Q: The target is the acyl carrier protein from Eubacteriales: MVELERVQQLLAMASPKEIEEITPEKHLISDLEMDSFGLMEVVMAFEDEFGVEIPDRDLRLLDTVEDVLIYLEDKTGTQHMPARVF

The starting minibinder is: SPARRARKERLMEIMRRVKERAEIAPGGGVILDEELIDDLADYAVEELRDDYGDDITDEDVDEEVDSYGYVMNLSPESVERVKARVREKLAQ

This is the structural model for those sequences.
């Protein structure tokens, strides 16, 4: 399960905003004031924290904090899905 | 993978060169010179080959390069030039 607090802590590393301002509706670039380098650094941090790979082609999907949560939940869900009916 | 992580670091090096050398279009997007277009296209080919092998579609190219456009705020013209260069390189 991907928790908002874990995502907030990583996003705060690349944003001048306080953790309390990093809410689901906020846009990474326009609201949290991330530049291209900050975005790439936090993406690599997400890969490390959640044990996933984030292909460059998926970067365009990460517009808001909620987008990040949904994306990471999907990536970790497919890696951590219990063995059952497929 | 270690290879993908190393390539991300190479992309960040290309991004630094873009920031240092890029001209800004009247609409605000970044205009790439020929050297940067070629370098970014080479990078894209490596990513696409790693992900898809020989089964790369036009949509795969579009998604890859559009993400660079998003990250680097590239002008639409520069995005299209990179896409064309990627397709050219894949045809070789």
């Amino acid at each position: 399960m991907v928790e908002l607090e874990r995502v907030q802590q990583l996003l705060a590393m690349a944003s001048p905003k306080e953790i309390e301002e990093i809410t689901p509706e906020k846009h990474l670039i326009s609201d949290l004031e991330m530049d291209s380098f900050g975005l790439m650094e936090v993406v690599m941090a997400f890969e490390d924290e959640f044990g996933v790979e984030i292909p460059d082609r998926d970067l365009r999907l990460l517009d808001t904090v909620e987008d990040v949560l949904i994306y990471l939940e999907d990536k970790t869900g497919t890696q951590h899905m219990p063995a059952r009916v497929f | 993978s270690p290879a993908r992580r190393a390539r991300k670091e190479r992309l960040m090096e290309i991004m630094r060169r873009v920031k240092e050398r890029a001209e800004i279009a009247p609409g605000g997007g970044v205009i790439l010179d020929e050297e940067l277009i070629d370098d970014l296209a080479d990078y894209a080919v490596e990513e696409l080959r790693d992900d898809y092998g020989d089964d790369i579609t036009d949509e795969d190219v579009d998604e890859e390069v559009d993400s660079y456009g998003y990250v680097m705020n590239l002008s639409p013209e520069s995005v299209e030039r990179v896409k064309a260069r990627v397709r050219e390189k894949l045809a070789q």

All structures and outcomes here are computed predictions, with no binding measurements behind them.

Does the candidate with binder mutation E9→R outperform the starting design?

A: No, predicted binding is on par, so the start remains the running best. Neither glutamate nor arginine at this helix 1 position keeps a lasting contact with the target, which may be why reversing the charge matters little.

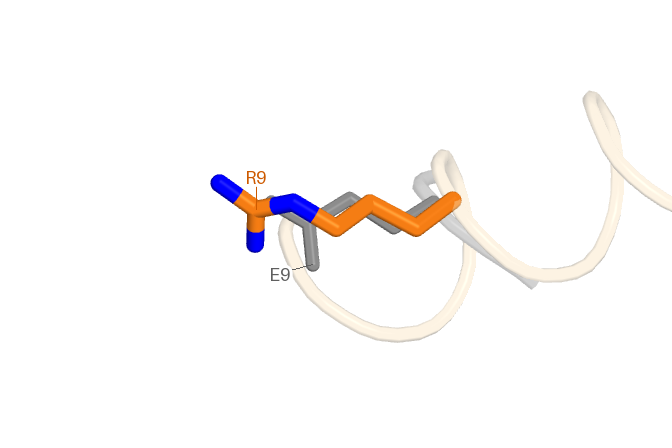
E9→R, with the old side chain gray and the new one orange; target residues, otherwise blue, are too distant to appear. Each close-up shows one of several predicted models, with close polar atoms joined by dashes; the text goes by what most predictions agree on, which may be fewer bonds.

Q: Which way does E63→Q shift affinity?

A: Neither way, by prediction, and it is not kept. In binder helix 3, E63 rests against target R60 and forms a salt bridge with it. Neutral glutamine only grazes target R57 and R60, suggesting that the bridge brings little net benefit.

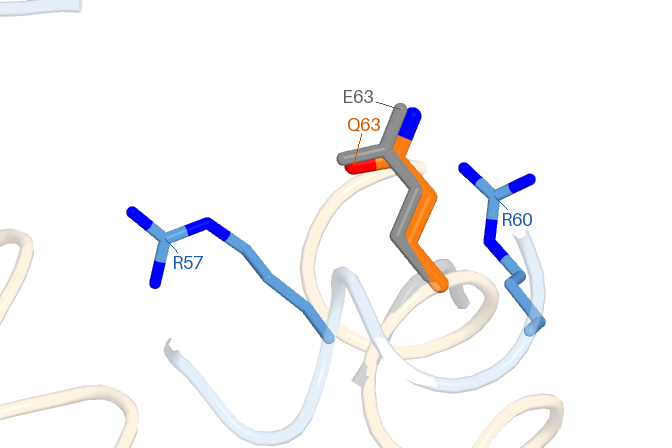
E63→Q beside target R57 and R60.

Q: Does M12→L compromise binding?

A: Yes, it is predicted to. M12, in binder helix 1, lies against target M40, E41 and M44, whereas leucine reaches only M40. The shorter, branched side chain seems to cover too little of this largely nonpolar patch.

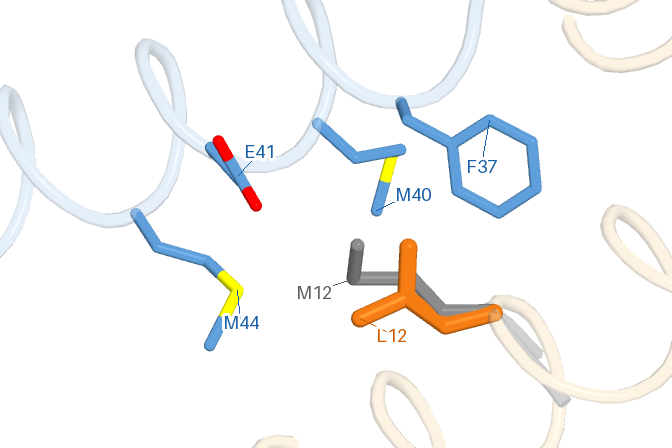
M12→L with target F37, M40, E41 and M44.

Q: Is D51→E an improvement over the running best?

A: No, it is modelled as on par, so aspartate stays. Either acid at this helix 2 position forms a salt bridge with target R57. The longer glutamate also leans against that arginine, with no evident gain.

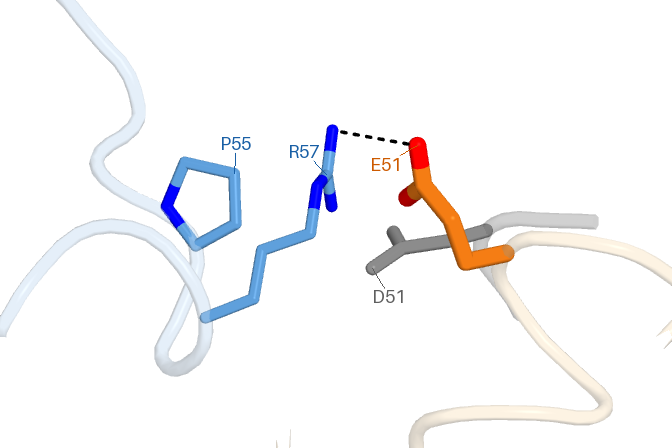
D51→E near target P55 and R57.

Q: How would you characterise the outcome of E63→F?

A: Predicted binding is impaired. Phenylalanine gives up the salt bridge to target R60 and only skims R57 and R60. Nearby, binder S67 loses its hydrogen bond to the backbone of target D56, while binder Y70 loses its contact with target L59 and its bond to the L62 backbone. Since glutamine drops the bridge harmlessly, the likelier cause is a bulky ring disturbing its neighbours.

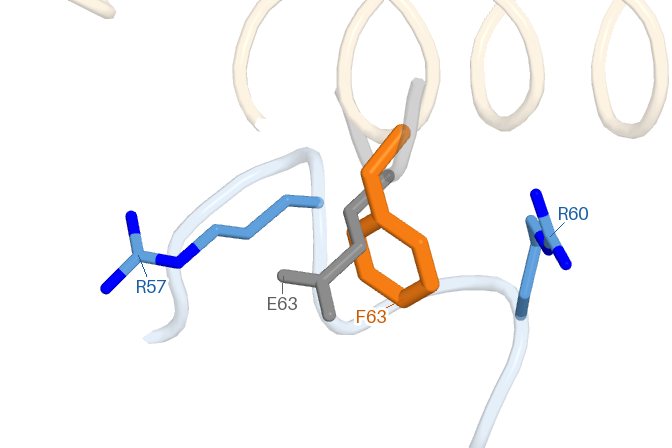
E63→F alongside target R57 and R60.

Q: Is it correct to say that M12→F outperforms the running best?

A: Yes, in the predictions, and it becomes the running best. Phenylalanine keeps methionine's contacts with target M40, E41 and M44 and adds F37. A broad aromatic ring plausibly buries more of this nonpolar surface.

Elsewhere, binder K19 gains a salt bridge with target D35, and binder Y68 a hydrogen bond to target D56. Binder K8 loses its bonds to target E47 and the I54 backbone, and binder Y43 stops resting on target D56.

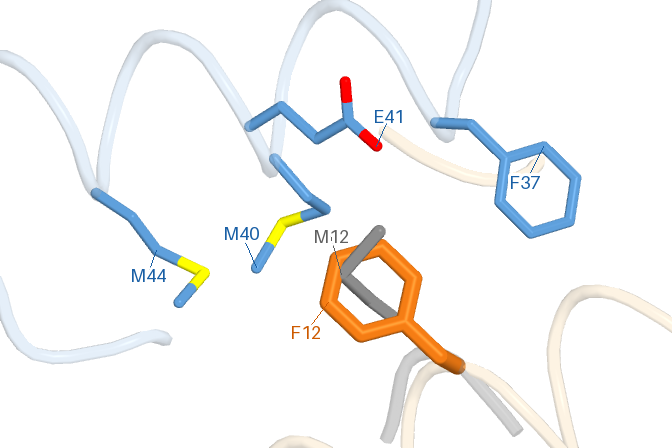
M12→F among target F37, M40, E41 and M44.

Q: In which direction does Y52→F move affinity?

A: Upward, by prediction, so F52 joins F12 in the running best. Tyrosine, in binder helix 2, both lies against target R57 and hydrogen-bonds to it; phenylalanine keeps only the packing. Binder D51 now also settles against R57, and binder S67 gains a hydrogen bond to the backbone of target L59. Removing the hydroxyl may let the groups around the arginine fit together better.

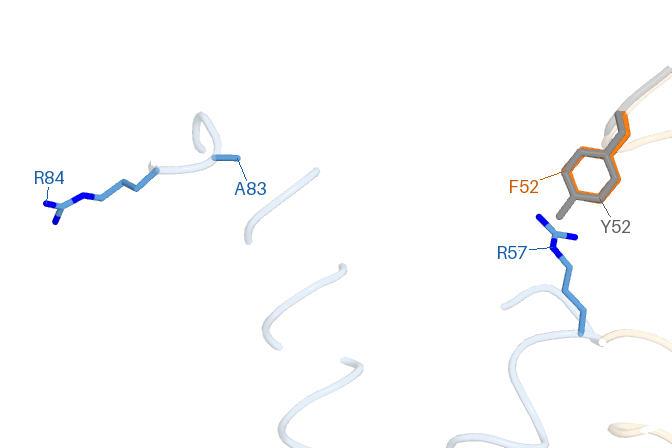
Y52→F with target R57, A83 and R84.

Q: Does D51→S weaken binding relative to the running best?

A: Yes, modelled binding suffers. Serine offers target R57 a hydrogen bond in place of aspartate's salt bridge and packing. Binder S67 and Y68 also lose their bonds to the target's L59 backbone and D56, respectively, although binder R4 gains a salt bridge with target E47. As glutamate is tolerated, negative charge appears to be what matters here.

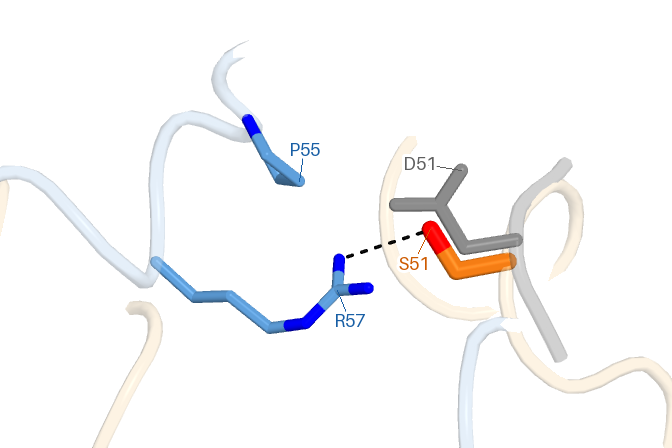
D51→S next to target P55 and R57.

Q: Is the Y70→W candidate an improvement?

A: No, it is a large step backward in predicted binding. Y70, in binder helix 3, nestles against target I29, L59 and R60 and hydrogen-bonds to the L62 backbone. Tryptophan keeps that packing and adds target L39, but loses the bond.

Binder E63 also parts from target R60, and binder S67 loses its bond to the target's L59 backbone. A new salt bridge from binder E64 to target R57 does not compensate. The site probably suits tyrosine's size and hydroxyl better than a larger ring.

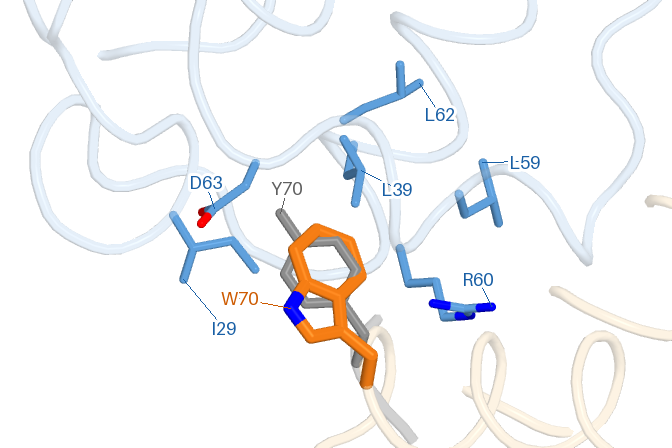
Y70→W amid target I29, L39, L59, R60, L62 and D63.

Q: What is the binding outcome of E63→A?

A: Predicted binding improves, and A63 is carried forward with F12 and F52. Alanine still sits against target R60, though without the salt bridge. Glutamine and phenylalanine, tried on the starting design, hardly engage that arginine. A small side chain may allow a close fit without the cost of immobilising a long, charged one.

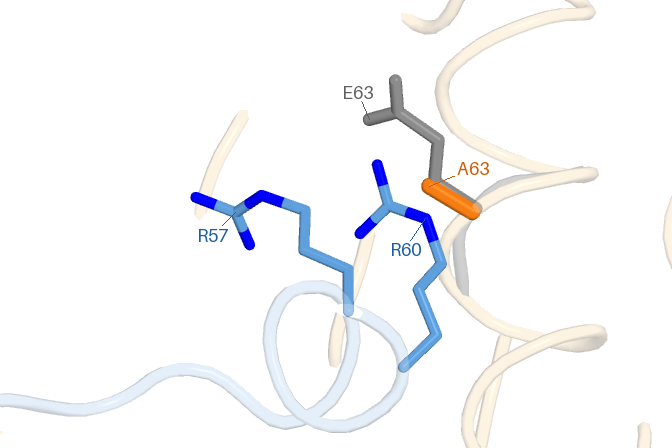
E63→A facing target R57 and R60.

Q: Does R4→E outperform the running best?

A: No, it is predicted to underperform. In the running best, R4 of binder helix 1 forms a salt bridge with target E47. Glutamate instead puts a negative charge near target E47 and E53. Binder R5 also loses target M44 and E47, and binder K8 loses target M40, consistent with repulsion loosening this end of the helix.

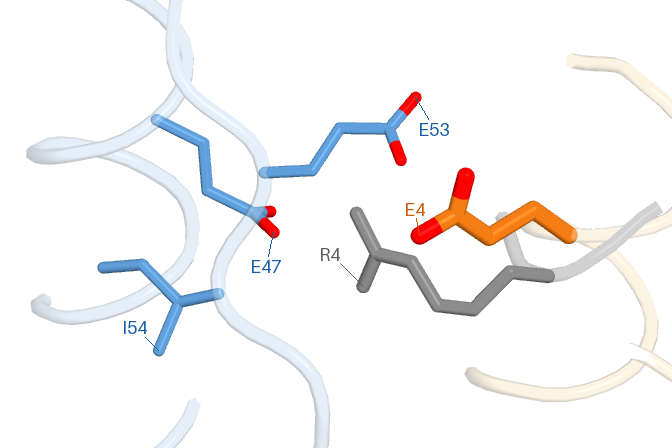
R4→E near target E47, E53 and I54.

Q: Which way does M72→S shift affinity?

A: Downward, according to the prediction. Both side chains at this helix 3 position merely brush target S36, so direct contacts explain little. Binder M15 loses target S36 and M40, and binder Y68 loses its bond to target D56, though binder Y70 gains packing with target L62. Methionine's nonpolar bulk may help hold the binder's contact residues in place.

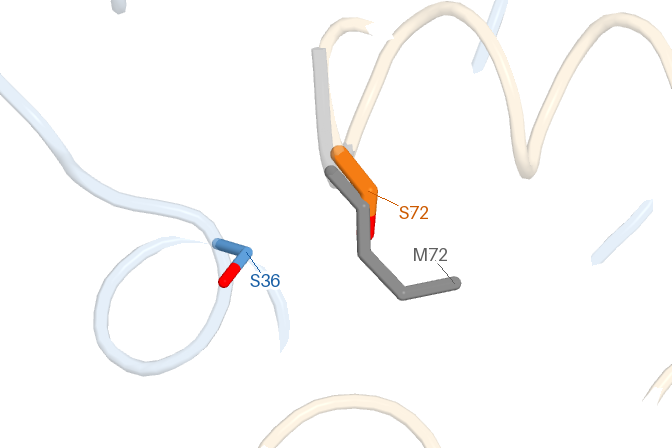
M72→S beside target S36.

Q: Does M72→L compromise binding?

A: No, its computed binding matches the running best, which keeps methionine. Leucine makes the same glancing contact with target S36. That fits the idea of a supporting role that a sizeable nonpolar residue can fill and serine cannot.

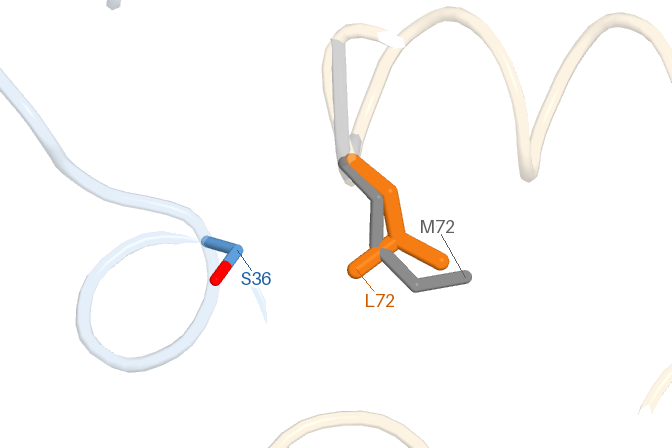
M72→L beside target S36.

Q: Is the reversal F12→M an improvement?

A: No, it is a predicted step backward. Methionine here touches target F37, M40 and E41 but misses M44. Binder K8 regains its bonds to target E47 and the I54 backbone, and binder Y43 again rests on target D56, while binder Y68 loses its hold on D56. The ring's advantage seems to lie in spanning target F37 and M44 at once.

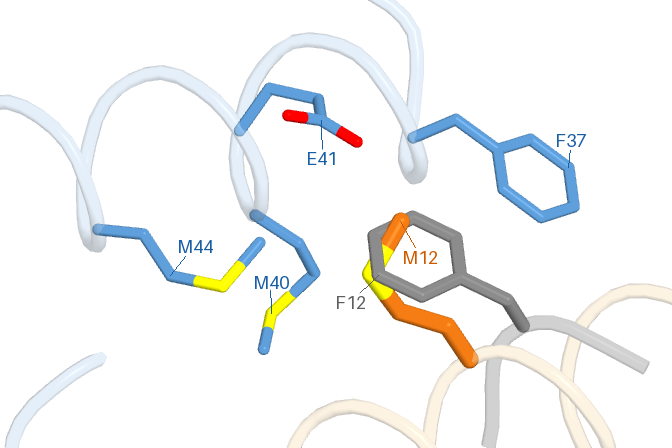
F12→M with target F37, M40, E41 and M44.

Q: How would you describe the effect of F12→L?

A: Modelled binding is impaired. Leucine keeps target F37 and M40 but gives up E41 and M44. Binder Y68 again loses target D56 as binder Y43 settles against it, and binder K8 trades contact with target M40 for a bond to the I54 backbone. As before, leucine appears too short for the patch.

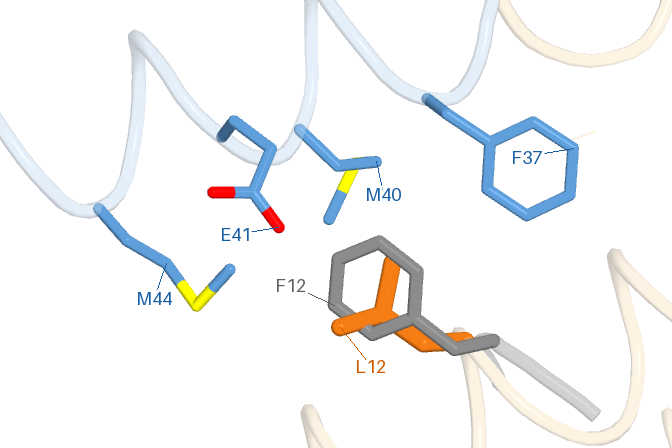
F12→L among target F37, M40, E41 and M44.

Q: Is it correct that E13→R outperforms the running best?

A: No, it is expected to bind less well. Neither residue at this helix 1 position steadily touches the target, so direct contacts do not explain the result. The effect may be indirect: binder S1 loses its backbone hydrogen bond to target E53, and binder R5 loses target M44 and E47.

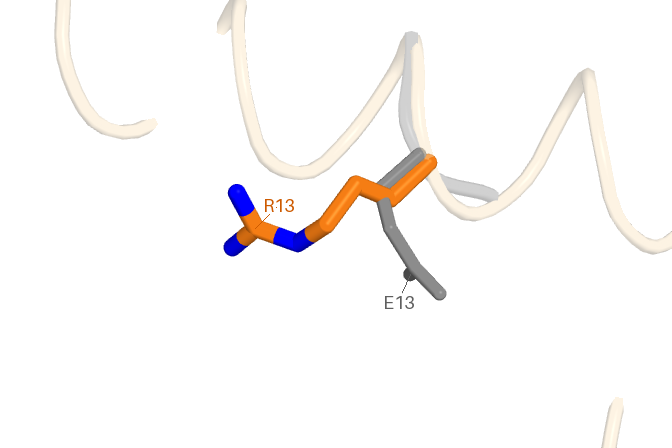
E13→R, with no target residue near enough to draw.

Q: Which design is best overall?

A: The one carrying M12→F, Y52→F and E63→A. It is predicted to bind far better than the start, and its interface is modelled with confidence.

Its sequence is: SPARRARKERLFEIMRRVKERAEIAPGGGVILDEELIDDLADYAVEELRDDFGDDITDEDVDAEVDSYGYVMNLSPESVERVKARVREKLAQ

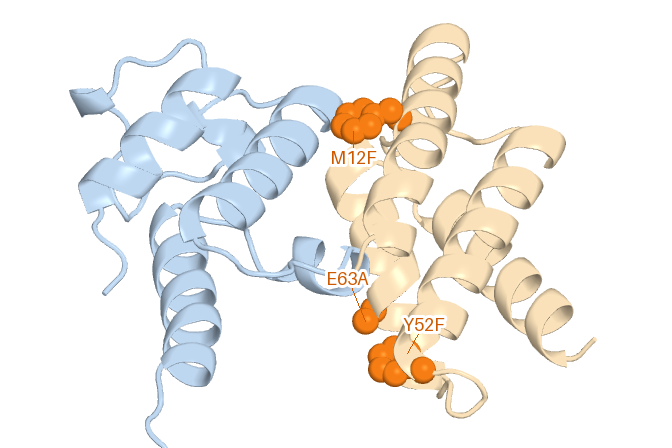
The final complex, with the target pale blue, the binder pale orange and the side chains changed from the start as orange spheres.

Q: What does this target want from a binder?

A: The predictions favor broad nonpolar cover of target F37, M40 and M44, with phenylalanine at binder position 12 flanked by L11 and M15. They also favor complementary charges: binder R4, R5 and K8 facing target E47, D48 and D56, and an acid at binder position 51 facing target R57. Against that same arginine, phenylalanine fares better than tyrosine at position 52.

In binder helix 3, they favor a small alanine at 63 against target R60, with binder S67 and Y70 hydrogen-bonding to the target's backbone and binder Y68 to target D56. Position 72 does best with methionine or leucine.

They argue against leucine or methionine at 12, serine at 51 or 72, phenylalanine at 63, glutamate at 4, arginine at 13 and, above all, tryptophan at 70.